# Mutations in a minibinder designed against bacterial Hfq

Target, the RNA-binding protein Hfq: MAEIIQDKFLNKLRKEQVQVSIFLINGIKLEGLIQAFDTYIIVLQNKNKEGAIIHQTIYKHAISTIVPIKPIKLEFEDS

Starting binder, 69 residues: SPSNYDVDAMREFAREQLENYEDMDENLDRYLELVYPGDEEERERVRREYREPAELQREIYREVLAELS

Modelled complex:
């Protein structure tokens, strides 16, 4: 059940192109845009030092926090 | 109109996010020392980039829990 809400949250970040910081459980910070995700992974799009587009595949289990640059509030959908 | 399942799932999600943010708060300085040991400028940059947006997002999660309690 919470997994469905997680997917809605990720989808909102993806669709609205919200910049995020993803903090891993080992303290490493990754930053970028949510490009895609499935049950197990998130694909984060960023740029390297040369300005080229890179993609980072992150297992959801390795994530501690996903911190959007602006606050995101999910709303219930009408049934 | 939200179902009981939707409400419970939203509450659980918000609670889990707050717990993750709290854990990060408690460990951030230690993690930054491990990841950026010679770079106080980078540590301070990461602290700033975390603290402000994290507080705004945590406020959202707290509001969700209050509205659904």
């Amino acid at each position: 059940m919470a997994e469905i809400i997680q997917d809605k949250f990720l989808n909102k970040l993806r669709k609205e192109q919200v910049q995020v910081s993803i903090f891993l459980i080992n303290g490493i910070k990754l930053e970028g845009l949510i490009q895609a995700f499935d049950t197990y992974i998130i694909v984060l799009q960023n740029k390297n030092k040369e300005g080229a587009i890179i993609h980072q595949t992150i297992y959801k289990h390795a994530i501690s926090t996903i911190v959007p640059i602006k606050p995101i509030k999910l709303e219930f959908e009408d049934s | 109109s939200p179902s009981n399942y939707d409400v419970d799932a939203m509450r659980e999600f918000a609670r889990e996010q707050l717990e993750n943010y709290e854990d990060m708060d408690e460990n951030l300085d230690r993690y930054l020392e491990l990841v950026y040991p010679g770079d106080e400028e980078e540590r301070e940059r990461v602290r700033r980039e975390y603290r402000e947006p994290a507080e705004l997002q945590r406020e959202i999660y707290r509001e969700v829990l209050a509205e659904l309690s």

The binder's first helix lies across the target's N-terminal helix and strand residues including Phe23 and Ser64 to Val67. Its second helix passes target Lys29 and follows the stretch from Pro68 to Lys73. Nothing here is tested experimentally: all structures and changes in binding are computed. Each trial mutates the baseline, the best design so far.

## Trial 1: P53G

P53G is strongly disfavored by the calculation. Binder Pro53, in helix 2, only grazes target Val67, Pro68 and Ile69, yet the variant cannot be placed reliably. Flexible glycine may lose a helix shape that proline imposes.

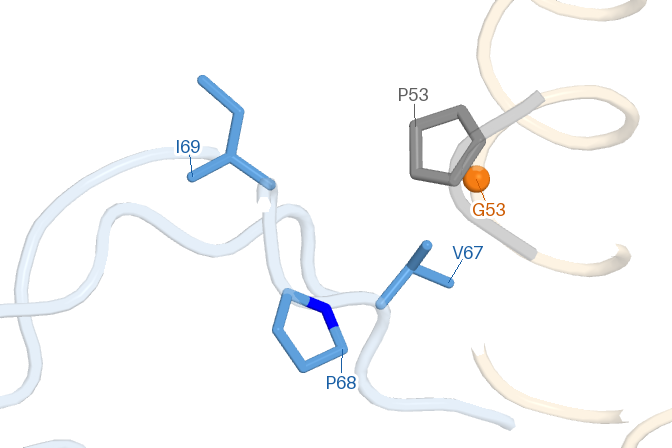
P53G beside target Val67, Pro68 and Ile69, with the old side chain gray, the new orange and target residues blue. Only one of the repeated predictions is pictured each time, with dashes for its possible hydrogen bonds; the text goes by what most predictions agree on, which may be fewer bonds.

## Trial 2: A9K/F13A

A9K/F13A is predicted to bind far more weakly, with no dependable binding geometry. In helix 1, binder Ala9 rests against target Met1 and Ile5, and Phe13 against Ile5, Gln6 and Phe9. Either the added charge or the missing ring could spoil this largely nonpolar patch.

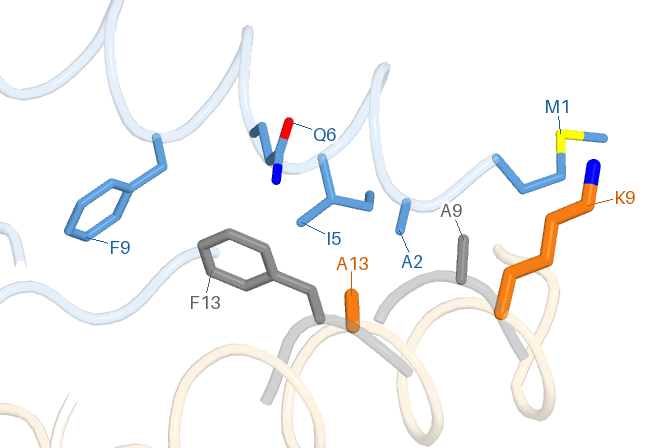
A9K/F13A, overlaid on the baseline pose, near target Met1, Ile5, Gln6 and Phe9.

## Trial 3: R45Y

R45Y comes out far behind in the prediction, and its placement is uncertain. Binder Arg45, in helix 2, sits near the similarly charged target Lys29, so replacing it should ease repulsion. The contacts do not explain the loss.

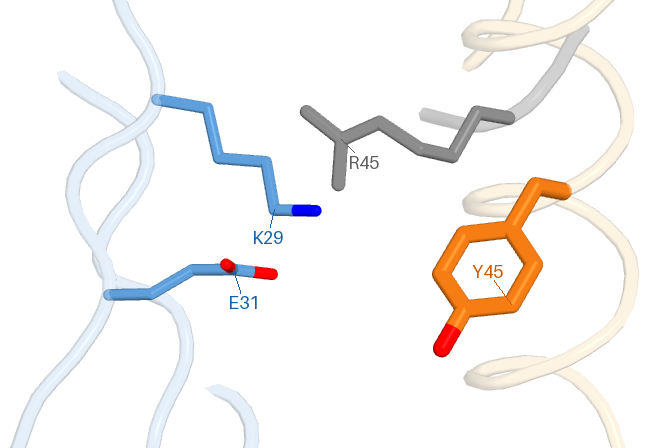
R45Y near target Lys29 and Glu31.

## Trial 4: L56M/I60V

The calculation favors L56M/I60V, which becomes the baseline. In helix 2, Met56 inherits leucine's contact with target Pro71, while the shorter Val60 leaves Pro71 but keeps target Lys73. Flexible methionine may fit the proline ring better, though either mutation could be responsible.

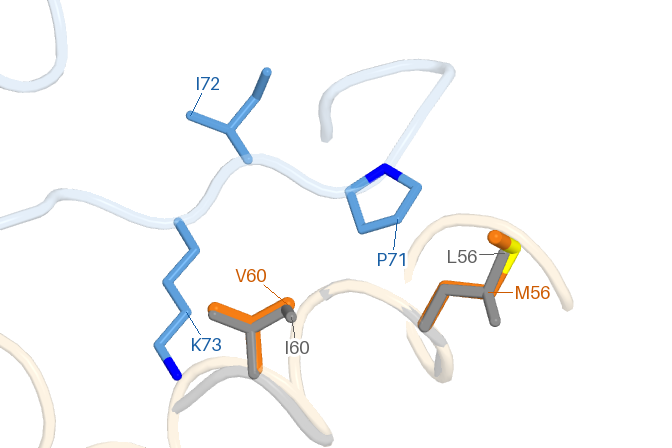
L56M/I60V beside target Pro71, Ile72 and Lys73.

## Trial 5: M56R

M56R is predicted to bind more weakly. Arginine still touches target Pro71, while binder Val60 shifts from target Lys73 to Ile72. A positive charge plausibly suits this nonpolar ring, flanked by lysines, less well than methionine does.

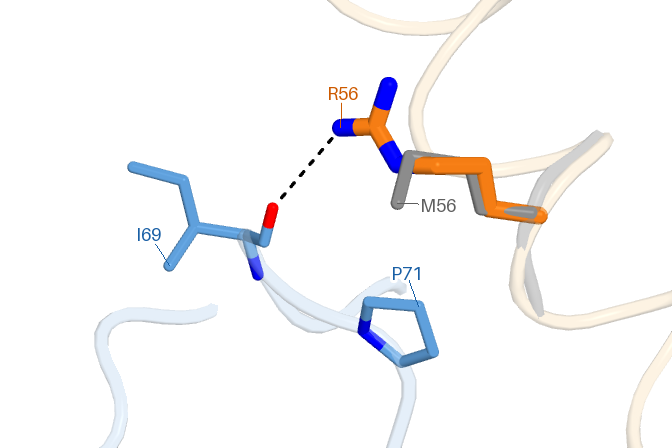
M56R near target Ile69 and Pro71.

## Trial 6: V7I/Y31V

V7I/Y31V comes out behind in the prediction. In helix 1, Val31 keeps target Gly27 but loses tyrosine's contact with Asn26 and its hydrogen bond to the Ile25 backbone. Binder Ile7 and its neighbors move off target Phe76. Either change could contribute.

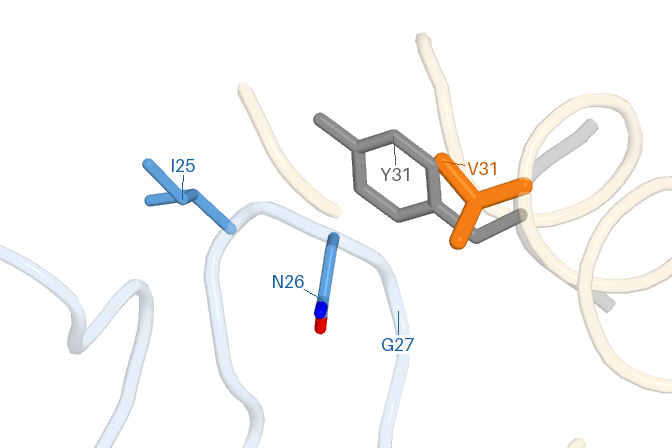
Y31V beside target Ile25, Asn26 and Gly27.

## Trial 7: N20I/E49L

The calculation strongly disfavors N20I/E49L and finds no convincing pose. Binder Asn20, in helix 1, only brushes target Ser64 and Thr65 in this baseline, whereas Glu49, in helix 2, forms a salt bridge with target Lys29. Leucine cannot pair with that charge, a possible cause.

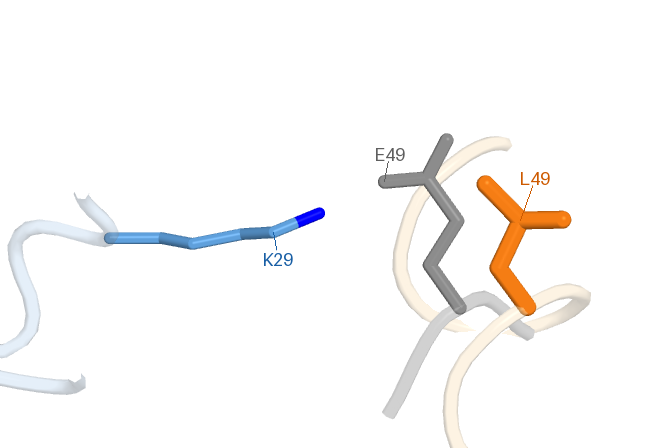
E49L, overlaid on the baseline pose, near target Lys29.

## Trial 8: M24L

M24L is predicted to bind more tightly and is carried forward. Both side chains pack from helix 1 against target Phe23, but branched, less flexible leucine may fit the ring more snugly. Nearby, binder Asn20 gains a backbone hydrogen bond to target Thr65.

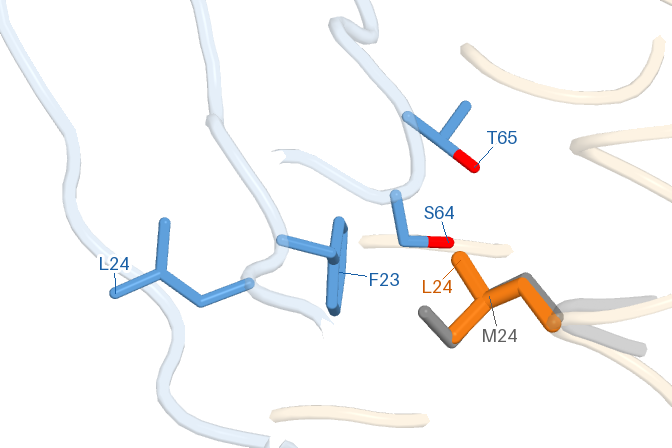
M24L with target Phe23, Leu24, Ser64 and Thr65.

## Trial 9: S1A/E49S

S1A/E49S falls far behind in the prediction. Binder residue 1 only skims the target's C-terminal tail in either form, while Ser49 loses the salt bridge to target Lys29. With trial 7, this suggests that the pairing matters, although neither trial isolates it.

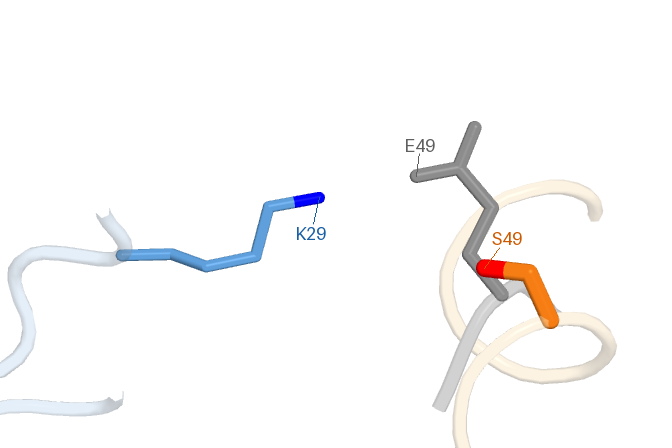
E49S near target Lys29.

## Trial 10: D6E/Y31L

D6E/Y31L is favored by the calculation and becomes the baseline. In helix 1, the longer Glu6 keeps target Phe76 and adds a salt bridge to target Lys8. Leu31 retains only target Gly27, so tyrosine's hydrogen bond appears dispensable here. The new charge pair may supply the gain, but the mutations are not separated.

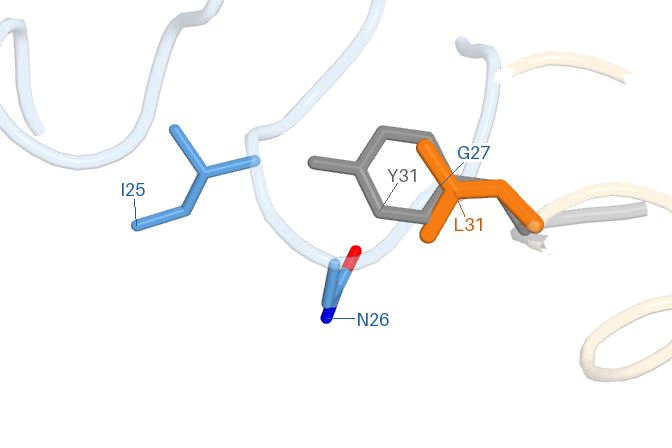
Y31L beside target Ile25, Asn26 and Gly27.

## Trial 11: E12K

Predicted binding is essentially unchanged by E12K, which is not kept. Binder Glu12, in helix 1, touches target Ala2, whereas lysine finds no lasting partner. Tolerance of a charge reversal suggests a peripheral position.

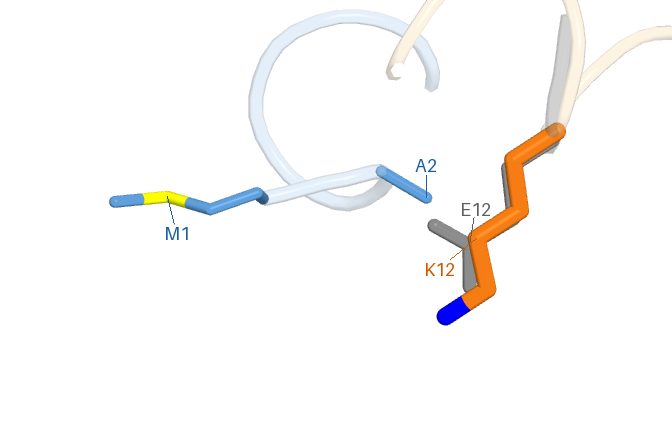
E12K near target Met1 and Ala2.

## Trial 12: L31G

L31G is predicted to bind much more weakly. Glycine hardly reaches target Asn26 and Gly27, and binder Val35 and Val46 lose target Gly27 and Phe23, respectively. Removing the side chain probably leaves a gap and may also loosen helix 1.

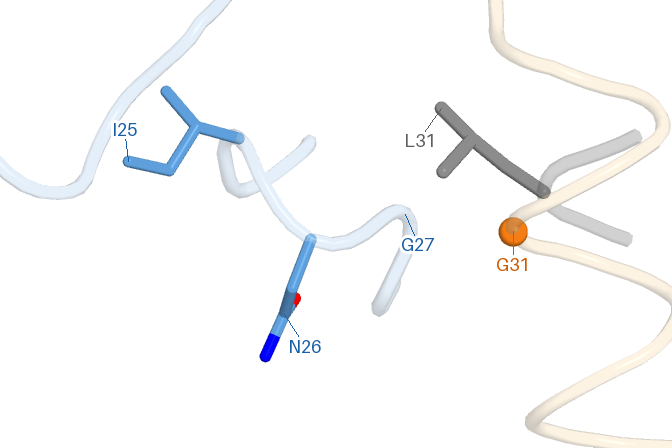
L31G beside target Ile25, Asn26 and Gly27.

## Trial 13: N20D/L68I

The prediction puts N20D/L68I far behind, without a trustworthy pose. Binder Asn20 hydrogen-bonds to the target's Ser64 backbone and to Thr65, and Leu68, near the binder's end, touches target Phe76. Aspartate lacks the amide's hydrogen-bond donor, which may matter, but L68I could also contribute.

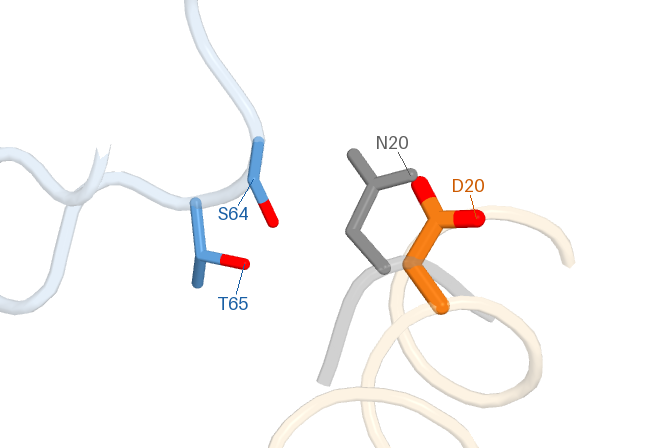
N20D, overlaid on the baseline pose, near target Ser64 and Thr65.

## Trial 14: S1G/V7R/E55A

S1G/V7R/E55A comes out ahead in the prediction and is retained. None of the new residues, at the N terminus and in helices 1 and 2, holds a steady target contact. Binder Tyr61 and Val64 gain target Leu74, while Pro2, Glu6 and Met10 release target Phe76. Any benefit seems indirect, and its source is unclear.

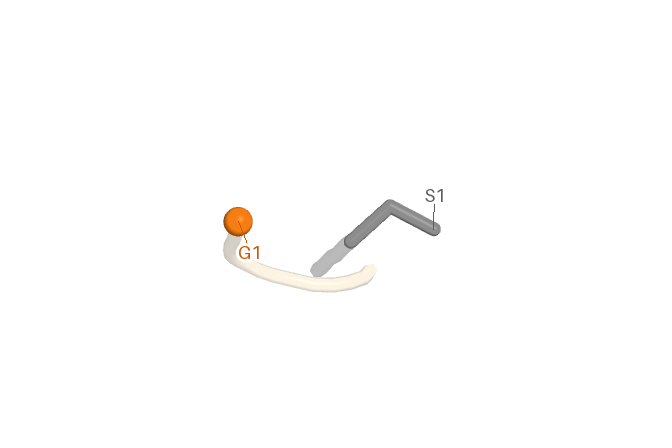
S1G, with the old binder overlaid on the new pose and no target residue near enough to draw.

## Trial 15: E12N/F13L/V35I

E12N/F13L/V35I is heavily disfavored by the calculation, leaving its position on the target unresolved. Along helix 1, Glu12 touches target Ala2, Phe13 contacts Ile5, Gln6, Phe9 and Leu74, and Val35 meets Gly27 and Ile28. Since position 12 tolerates lysine, the lost ring or the bulkier Ile35 is the likelier cause.

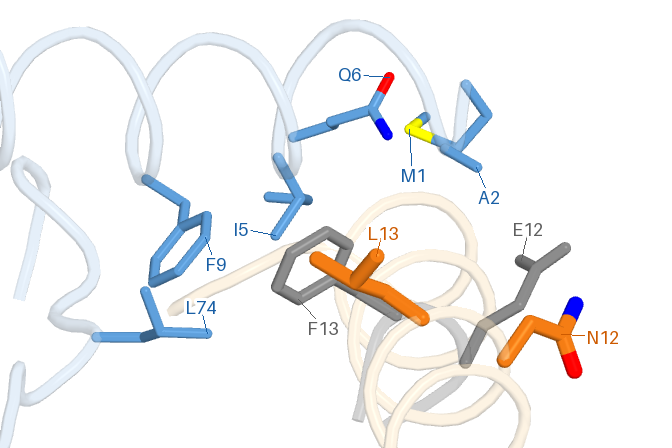
E12N/F13L near target Ala2, Ile5, Gln6, Phe9 and Leu74.

## Trial 16: E16V/Q57S

Much weaker binding is predicted for E16V/Q57S. Binder Glu16, in helix 1, gives up only a faint contact with target Ala2. In helix 2, Gln57 packs against target Pro68 and Ile72 and hydrogen-bonds to the Ile72 backbone. The shorter serine loses that bond and most of the packing, which probably matters more.

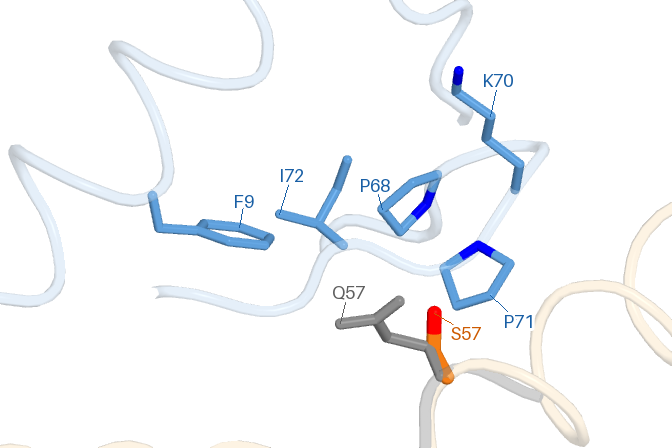
Q57S near target Pro68, Pro71 and Ile72.

## Trial 17: Y5F/Y21F/L24F

Y5F/Y21F/L24F trails far behind in the prediction, with no reliable placement. In helix 1, Tyr5 touches target Met1, Leu24 meets Phe23, and Tyr21 lies on Thr65 and Val67 while hydrogen-bonding to the Ile66 backbone. Losing the Tyr21 hydroxyl or crowding target Phe23 could each explain the result.

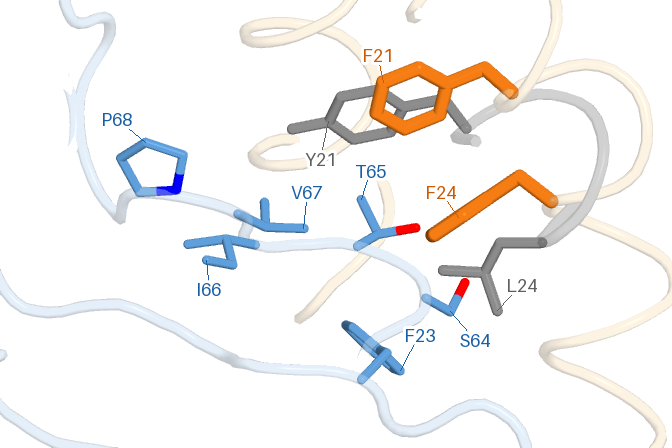
Y21F/L24F, overlaid on the baseline pose, near target Phe23, Thr65, Ile66 and Val67.

## Trial 18: L31H

The calculation strongly disfavors L31H. Histidine still touches target Gly27, but binder Val35 no longer does, and Val60 and Tyr61 lose target Ile72 and Leu74. The polar ring may fit this turn less well than leucine.

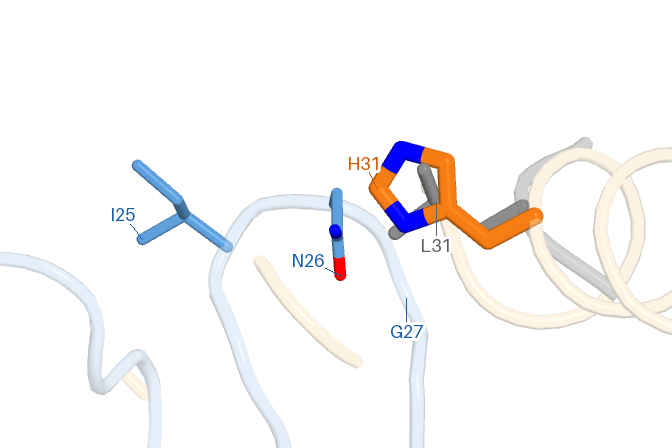
L31H beside target Ile25, Asn26 and Gly27.

## Final design

The best design, from trial 14, carries S1G/D6E/V7R/M24L/Y31L/E55A/L56M/I60V. It comes out far ahead of the start in the prediction, with a confidently modelled interface.

Final binder: GPSNYERDAMREFAREQLENYEDLDENLDRLLELVYPGDEEERERVRREYREPAAMQREVYREVLAELS

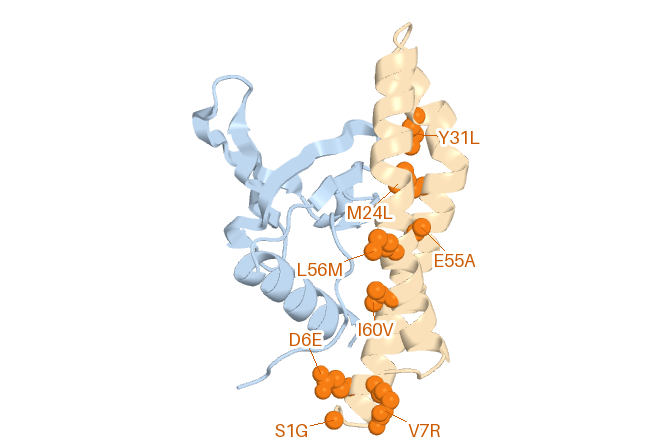
The final complex, with the target pale blue, the binder pale orange and mutated side chains as orange spheres.

## What the predictions favor against Hfq

The predictions favor well-fitted nonpolar side chains along the interface. Single mutations support binder Leu24 against target Phe23, Leu31 against Gly27, Met56 against Pro71, and Pro53 near Ile69. Combined mutations suggest, less firmly, keeping a small residue at binder position 9 and an aromatic ring at 13 against the target's N-terminal helix.

The favored designs also reach the target's backbone through binder Asn20, Tyr21 and Gln57, and pair binder Glu49 and Glu6 with target Lys29 and Lys8. None of these polar contacts is tested alone. Binder position 12 tolerates either charge, and contact with target Phe76 appears optional.

The calculation argues against glycine at binder positions 31 and 53, histidine at 31, arginine at 56 and tyrosine at 45. Removing the charge at 49 or the backbone hydrogen bonds also looks unfavorable.